# Tuning an antibody against a Roadblock/LC7 family protein

The starting design is an antibody Fv, made of heavy and light variable domains, modelled against a Roadblock/LC7 family protein from Natrialbaceae.

Target sequence: MSMTTESPGYTALIQAAIDRETDILGPEDAIECADSVDGLVVDDDGTVVAVERDGRAVLGDLVGAYVVTAGDVAAFLIARRLENMCDREEVDLPENLAKHM

Starting design: VH: EVQLVESGGGLIQPGGSLRLSCSASEFTLSKYATTWVRQAPGKGLEWVSIISADGETQYADSVKGRFSISRDDSRNTLYLQMNSLRAEDTAVYYCARADSPSKSILSPFLLDIWGQGTMVTVSS VL: QSALTQPPSASGSPGQSVTISCTGTRSGVGRIAVVSWYQQHPGKAPKLIISENSDRPSGVPARFSGSKSGNRASLTVSGLQTEDEADYYCSSLTLNSTHGVFGTGTKVTVL

Residues are numbered sequentially along each chain, without a standard antibody scheme. Every structure, and every gain, loss or neutral effect described here, is a computational estimate rather than a measurement.

The Fv sits against a largely helical surface. From CDR-H3, heavy L106, S107 and F109 gather around target F76, while heavy S102 and S104 hydrogen-bond to target H100 and heavy K103 lies against target M101. Heavy D99 forms a salt bridge with target R80, and light E52, in CDR-L2, pairs with both target R20 and R80.

Light V34, in CDR-L1, covers target L77. From CDR-L3, light L93 meets target V73 and F76, light L95 touches target L25, and light N96 reaches target A70 and G71.

## Trial 1. Light N96F

With light N96F, the antibody is predicted to bind more tightly than the starting design. The asparagine, in CDR-L3, hydrogen-bonds to the backbone of target G71. Phenylalanine gives up that bond, keeps the main-chain hydrogen bond to target A70, and lays its ring against target T69, A70 and G71.

Small residues at the end of a helix leave room for a flat ring, and covering this surface is probably worth more than the lost polar contact. This variant becomes the best design so far.

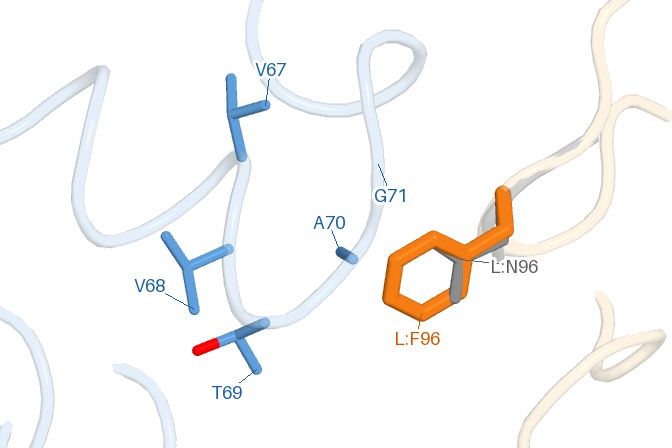
Light N96F beside target T69, A70 and G71, with the old side chain gray, the new one orange and the target's residues blue. Each close-up shows one of several predicted models, with close polar atoms joined by dashes; the text follows the consensus of the predictions, so the two can differ.

## Trial 2. Heavy S104H and light V34I

Heavy S104H and light V34I together are expected to reduce affinity relative to the best design so far. Histidine still touches target H100, but lacks the serine's hydrogen bond to it and its contact with target F76. Light I34 meets target L77 just as valine does.

Elsewhere in CDR-H3, heavy S102 and K103 lose their hydrogen bonds to the target backbone, and heavy L106 leaves target V73. The bulkier histidine may unsettle the loop, although its effect cannot be separated from the isoleucine's. Neither is kept.

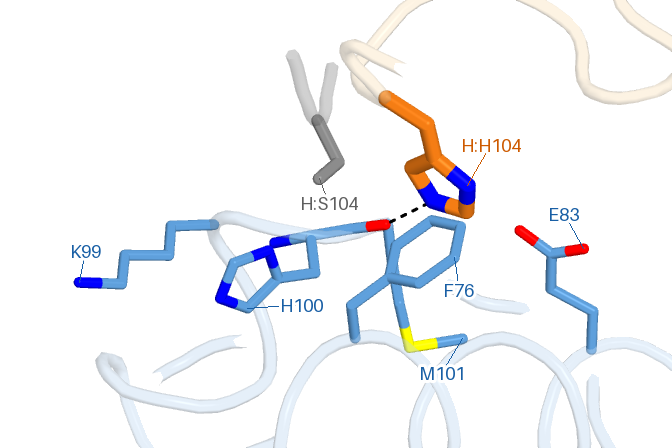
Heavy S104H near target F76, H100 and M101.

## Trial 3. Heavy S102R and S107N

Predicted binding is greatly reduced by heavy S102R with heavy S107N. The serines at these CDR-H3 positions hydrogen-bond to the backbone of target H100 and rest against target F76, respectively. Arginine only grazes target H100 and M101, and asparagine finds no lasting partner.

Heavy K103 also loses its packing against target M101, as does heavy F109 against target R80. Small side chains may be what lets this loop lie close to the target. Both serines stay.

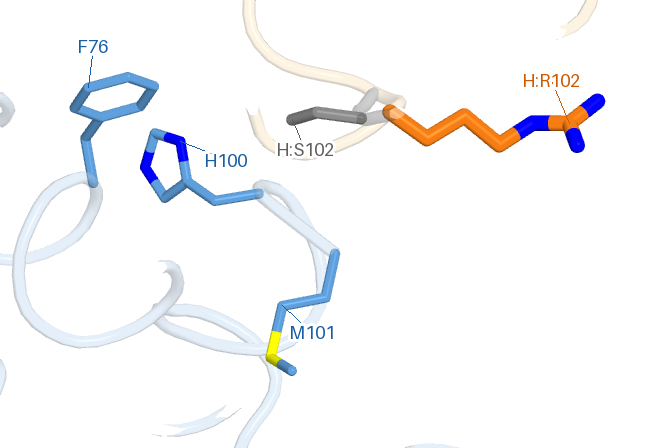
Heavy S102R with target F76, H100 and M101.

## Trial 4. Heavy T34M

Heavy T34M leaves predicted binding essentially unchanged. Neither threonine nor methionine at this CDR-H1 position makes a persistent contact with the target, so the longer, less polar side chain has no evident way to help. The substitution is not carried forward.

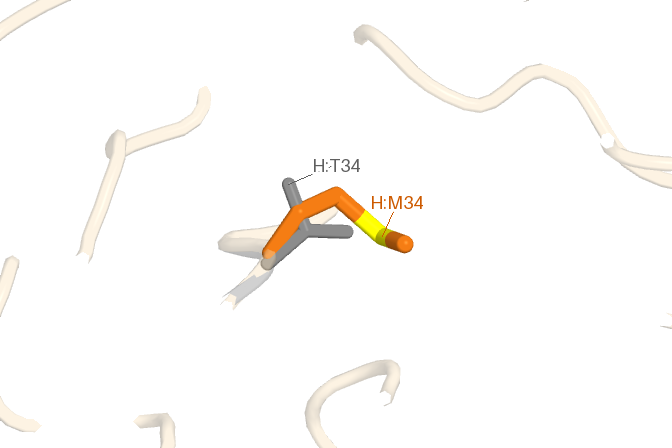
Heavy T34M, with no target residue close enough to be drawn.

## Trial 5. Light L93D and L95V

The combination of light L93D and L95V is predicted to destabilize the complex severely. In the best design so far, light L93 lies against target V73 and F76, and light L95 now rests on target A70. The variant cannot be placed reliably on the target, so its contacts are unknown.

Burying aspartate against nonpolar residues would be costly, which offers a plausible explanation, but shortening light L95 may also contribute. Both leucines are retained.

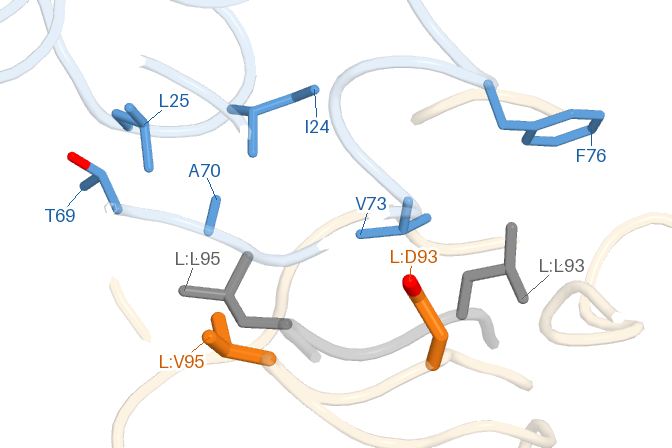
Light L93D and L95V near target L25, A70, V73 and F76.

## Trial 6. Light L95K and H99T

A variant carrying light L95K and H99T is predicted to bind far more weakly. Light H99, also in CDR-L3, has no consistent target contact to lose, whereas lysine puts a charge where leucine meets target A70.

Again the modelling gives no trustworthy arrangement of the complex. The charge may suit this nonpolar spot poorly, or the threonine may alter the loop's shape. The pair is discarded.

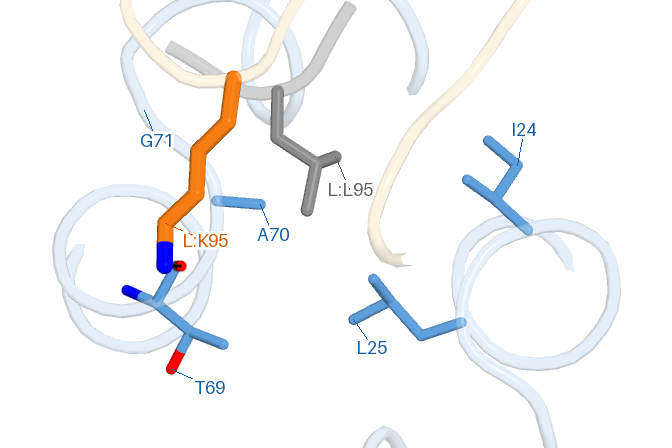
Light L95K near target I24, L25 and A70.

## Trial 7. Light V34W

Light V34W is expected to reduce affinity sharply. Tryptophan keeps the valine's contact with target L77 and extends to target R20, while heavy F109 loses contact with target R80.

Both target arginines are salt-bridge partners of light E52, so the large indole may crowd a closely fitted region. That is an inference, since no loss of those bridges is seen. Valine remains.

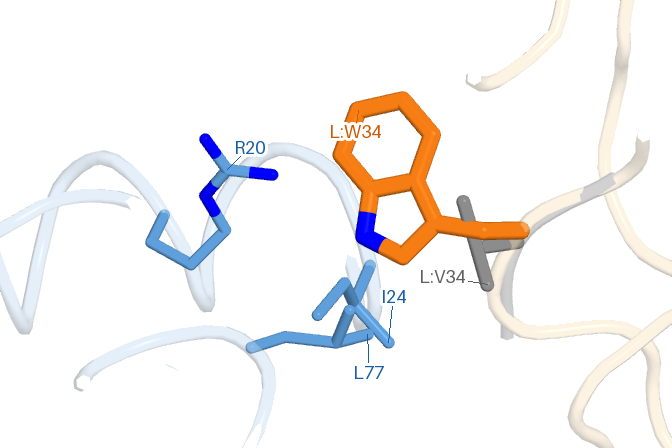
Light V34W with target R20, I24 and L77.

## Trial 8. Heavy Q58E and light F96N

Predicted binding is reduced when heavy Q58E accompanies the reversion light F96N. Heavy position 58, in CDR-H2, stays clear of the target with either side chain. Light N96 preserves the main-chain bond to target A70 but loses the ring's packing across target T69, A70 and G71. Heavy K103 also disengages from target M101.

The result agrees with trial 1, which isolates the benefit of phenylalanine, although the added glutamate could play a part. Neither substitution is adopted.

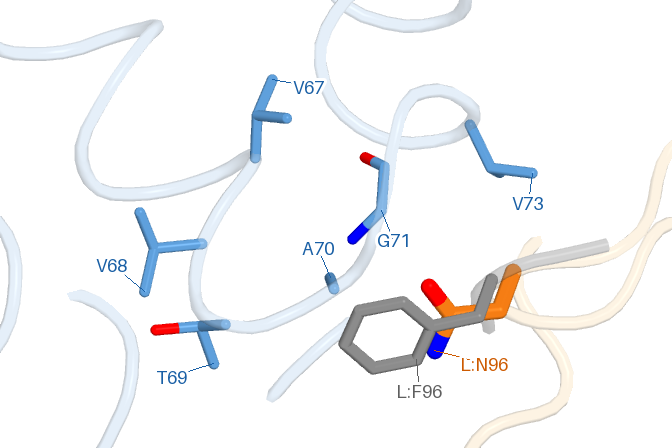
Light F96N beside target T69, A70 and G71.

## Trial 9. Light L93W

With light L93W alone, the antibody is predicted to bind more weakly. Tryptophan meets the same target residues as leucine, V73 and F76. Light R31 gains a salt bridge with target D29, but heavy F109 loses contact with target F76 and R80.

The larger ring may disturb the fit where both chains converge on target F76, without reaching any new partner itself. Leucine is kept.

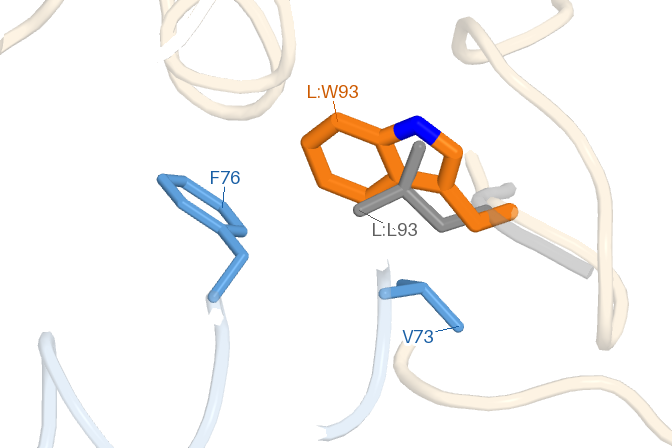
Light L93W against target V73 and F76.

## Trial 10. Light F96Y

Light F96Y is predicted to destabilize the complex. Tyrosine retains the phenylalanine's contacts and adds hydrogen bonds to the backbone of target V68 and T69, while neighbouring light L95 comes away from target A70.

A hydroxyl must shed water to make such bonds, and satisfying it may shift the loop. Additional hydrogen bonds therefore need not bring a net gain. Phenylalanine stays.

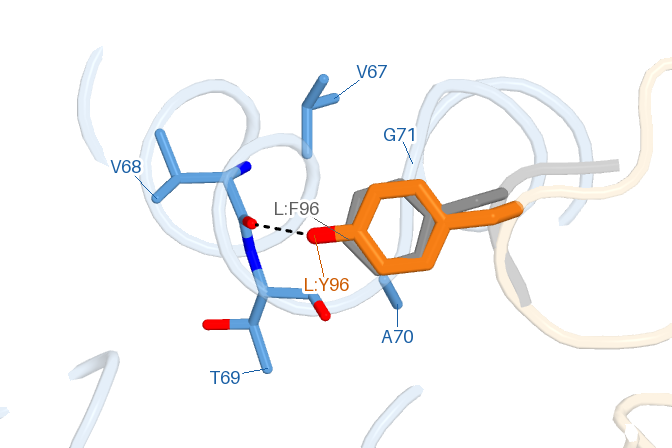
Light F96Y beside target V68, T69, A70 and G71.

## Trial 11. Heavy P108G and light N53D

Heavy P108G and light N53D together are expected to enhance affinity. Neither proline nor glycine at this CDR-H3 position engages the target. In CDR-L2, aspartate brushes target R20, where asparagine has no steady partner. Heavy L106 gains contact with target D72 and light R31 with target L25, while heavy F109 leaves target F76 and R80.

Glycine may let CDR-H3 settle differently, and a negative charge near target R20 may help even without a salt bridge. Neither substitution is tested alone, so the credit belongs to the pair. Both join light F96 in the new best design so far.

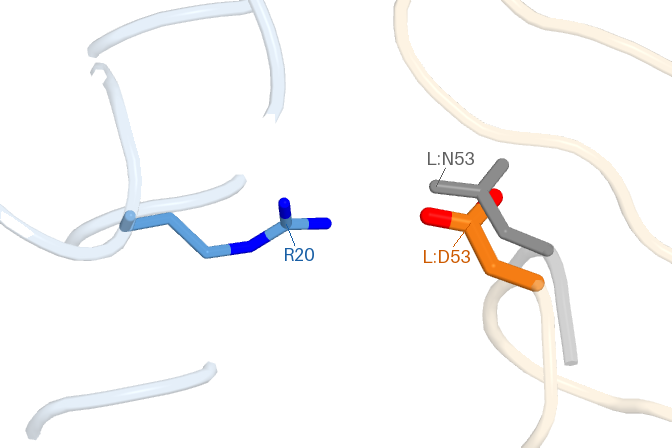
Light N53D near target R20.

## Trial 12. Heavy L106K

Predicted binding falls steeply with heavy L106K. Like leucine, lysine lies against target D72, V73 and F76, and it adds a salt bridge with D72. Heavy F109 regains its contacts, and light A33 meets target I24.

These gains do not explain the result. One possibility is that placing a charge beside target V73 and F76 costs more than the salt bridge repays. Leucine is retained.

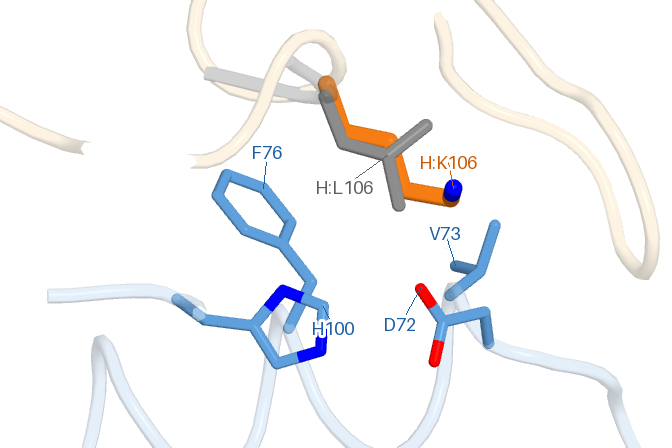
Heavy L106K with target D72, V73 and F76.

## Trial 13. Heavy L106Y and light L93W

The variant with heavy L106Y and light L93W is inferior by the computed score. Tyrosine keeps the leucine's contacts and reaches target H100, while tryptophan again meets target V73 and F76. Heavy L110 gains contact with target F76, and light R31 pairs with target D29.

The enlarged side chains may crowd the same patch. Because light L93W is unfavorable by itself in trial 9, the tyrosine's own effect remains uncertain. Neither is carried forward.

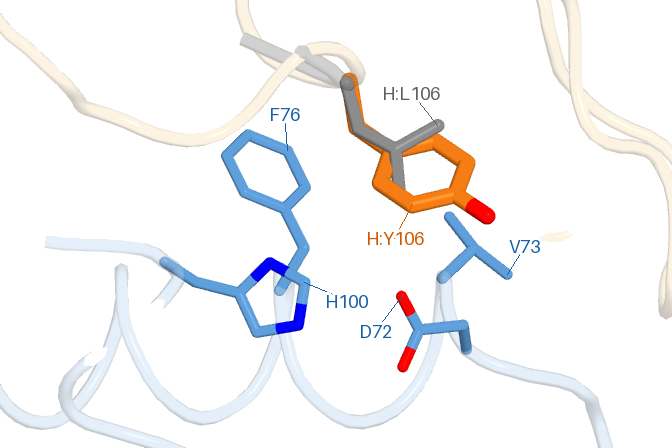
Heavy L106Y near target D72, V73, F76 and H100.

## Trial 14. Light T94L

Predicted binding is about the same after light T94L. Both threonine and leucine only skim target V73, so this CDR-L3 position seems poorly placed to exploit a more hydrophobic side chain. Heavy F109 returns to target F76 and R80, while light E52 loses its packing against R80. The best design so far stands.

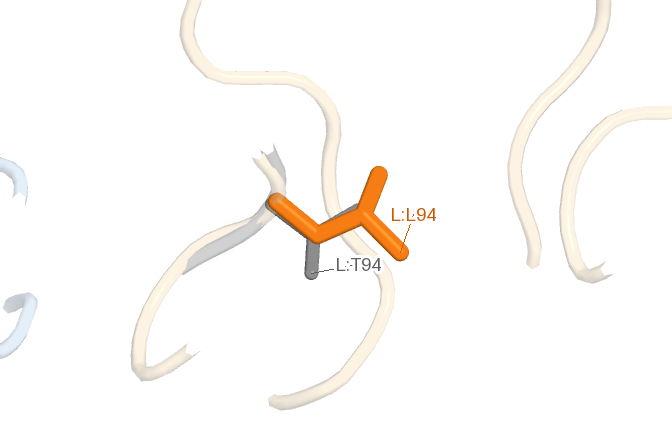
Light T94L, with no target residue near enough to appear.

## Trial 15. Heavy K103D and light A33Y

Combining heavy K103D with light A33Y is predicted to make the antibody bind much more weakly. Aspartate keeps the main-chain bond to target M101 but loses the lysine's packing against target K99 and M101. In CDR-L1, where alanine makes only glancing contacts, tyrosine presses against target I24, A70, V73, A74 and L77 and hydrogen-bonds to target E21.

Meanwhile, light R31 loses contact with target L25, and framework residue light K68 loses its hydrogen bond to the backbone of target D23. The tyrosine may wedge the light chain outward, or the shortened, oppositely charged heavy residue may be responsible. Both are dropped.

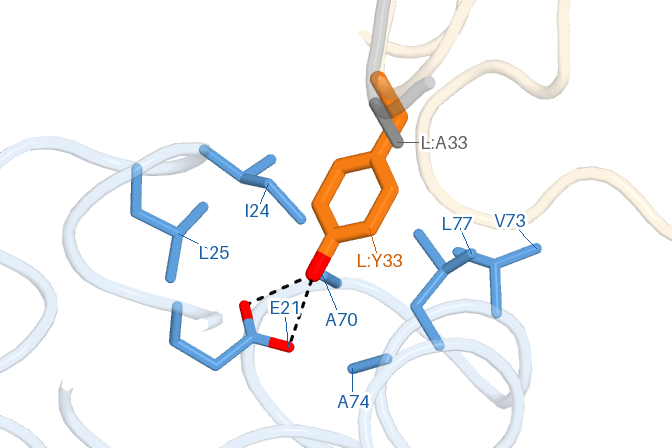
Light A33Y among target E21, I24, A70, V73, A74 and L77.

## The resulting design

The best design overall carries light N96F, light N53D and heavy P108G. It is predicted to bind much more tightly than the starting design, and its interface is modelled with confidence.

Final design: VH: EVQLVESGGGLIQPGGSLRLSCSASEFTLSKYATTWVRQAPGKGLEWVSIISADGETQYADSVKGRFSISRDDSRNTLYLQMNSLRAEDTAVYYCARADSPSKSILSGFLLDIWGQGTMVTVSS VL: QSALTQPPSASGSPGQSVTISCTGTRSGVGRIAVVSWYQQHPGKAPKLIISEDSDRPSGVPARFSGSKSGNRASLTVSGLQTEDEADYYCSSLTLFSTHGVFGTGTKVTVL

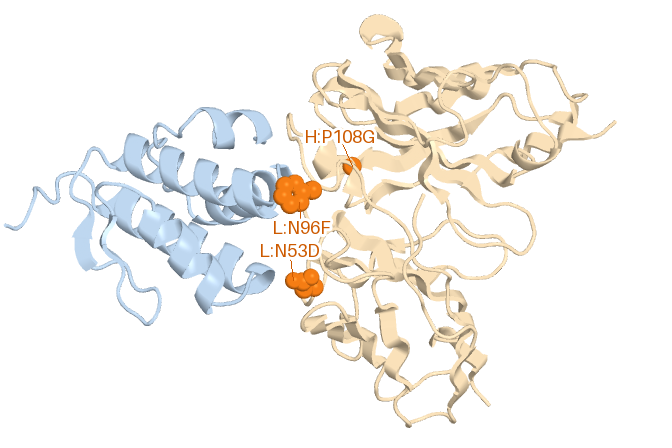
The final complex, with the target pale blue, the binder pale orange and the side chains that differ from the start shown as orange spheres.

## What this target wants from a binder

The predictions favor moderately sized nonpolar side chains over the helical patch of target V73, F76 and L77: leucine at heavy 106 and light 93, and valine at light 34. Around target T69, A70 and G71, they prefer phenylalanine at light 96 to asparagine or tyrosine, with light L95 alongside.

Polar contacts flank this patch. In the favored model, heavy D99 and light E52 supply negative charge to target R80, and light E52 also engages target R20. Serines at heavy 102, 104 and 107, together with heavy K103, fit CDR-H3 against target F76, H100 and M101. Light R31 and K68 hydrogen-bond to the backbone of target I24 and D23, respectively. Heavy G108 and light D53 are supported as a pair.

The predictions argue against tryptophan at light 34 or 93 and lysine at heavy 106. Less certainly, because the evidence comes from paired substitutions, they disfavor charges at light 93 or 95 and larger replacements for the CDR-H3 serines. Throughout, they favor a close fit with matching polarity over simply adding contacts.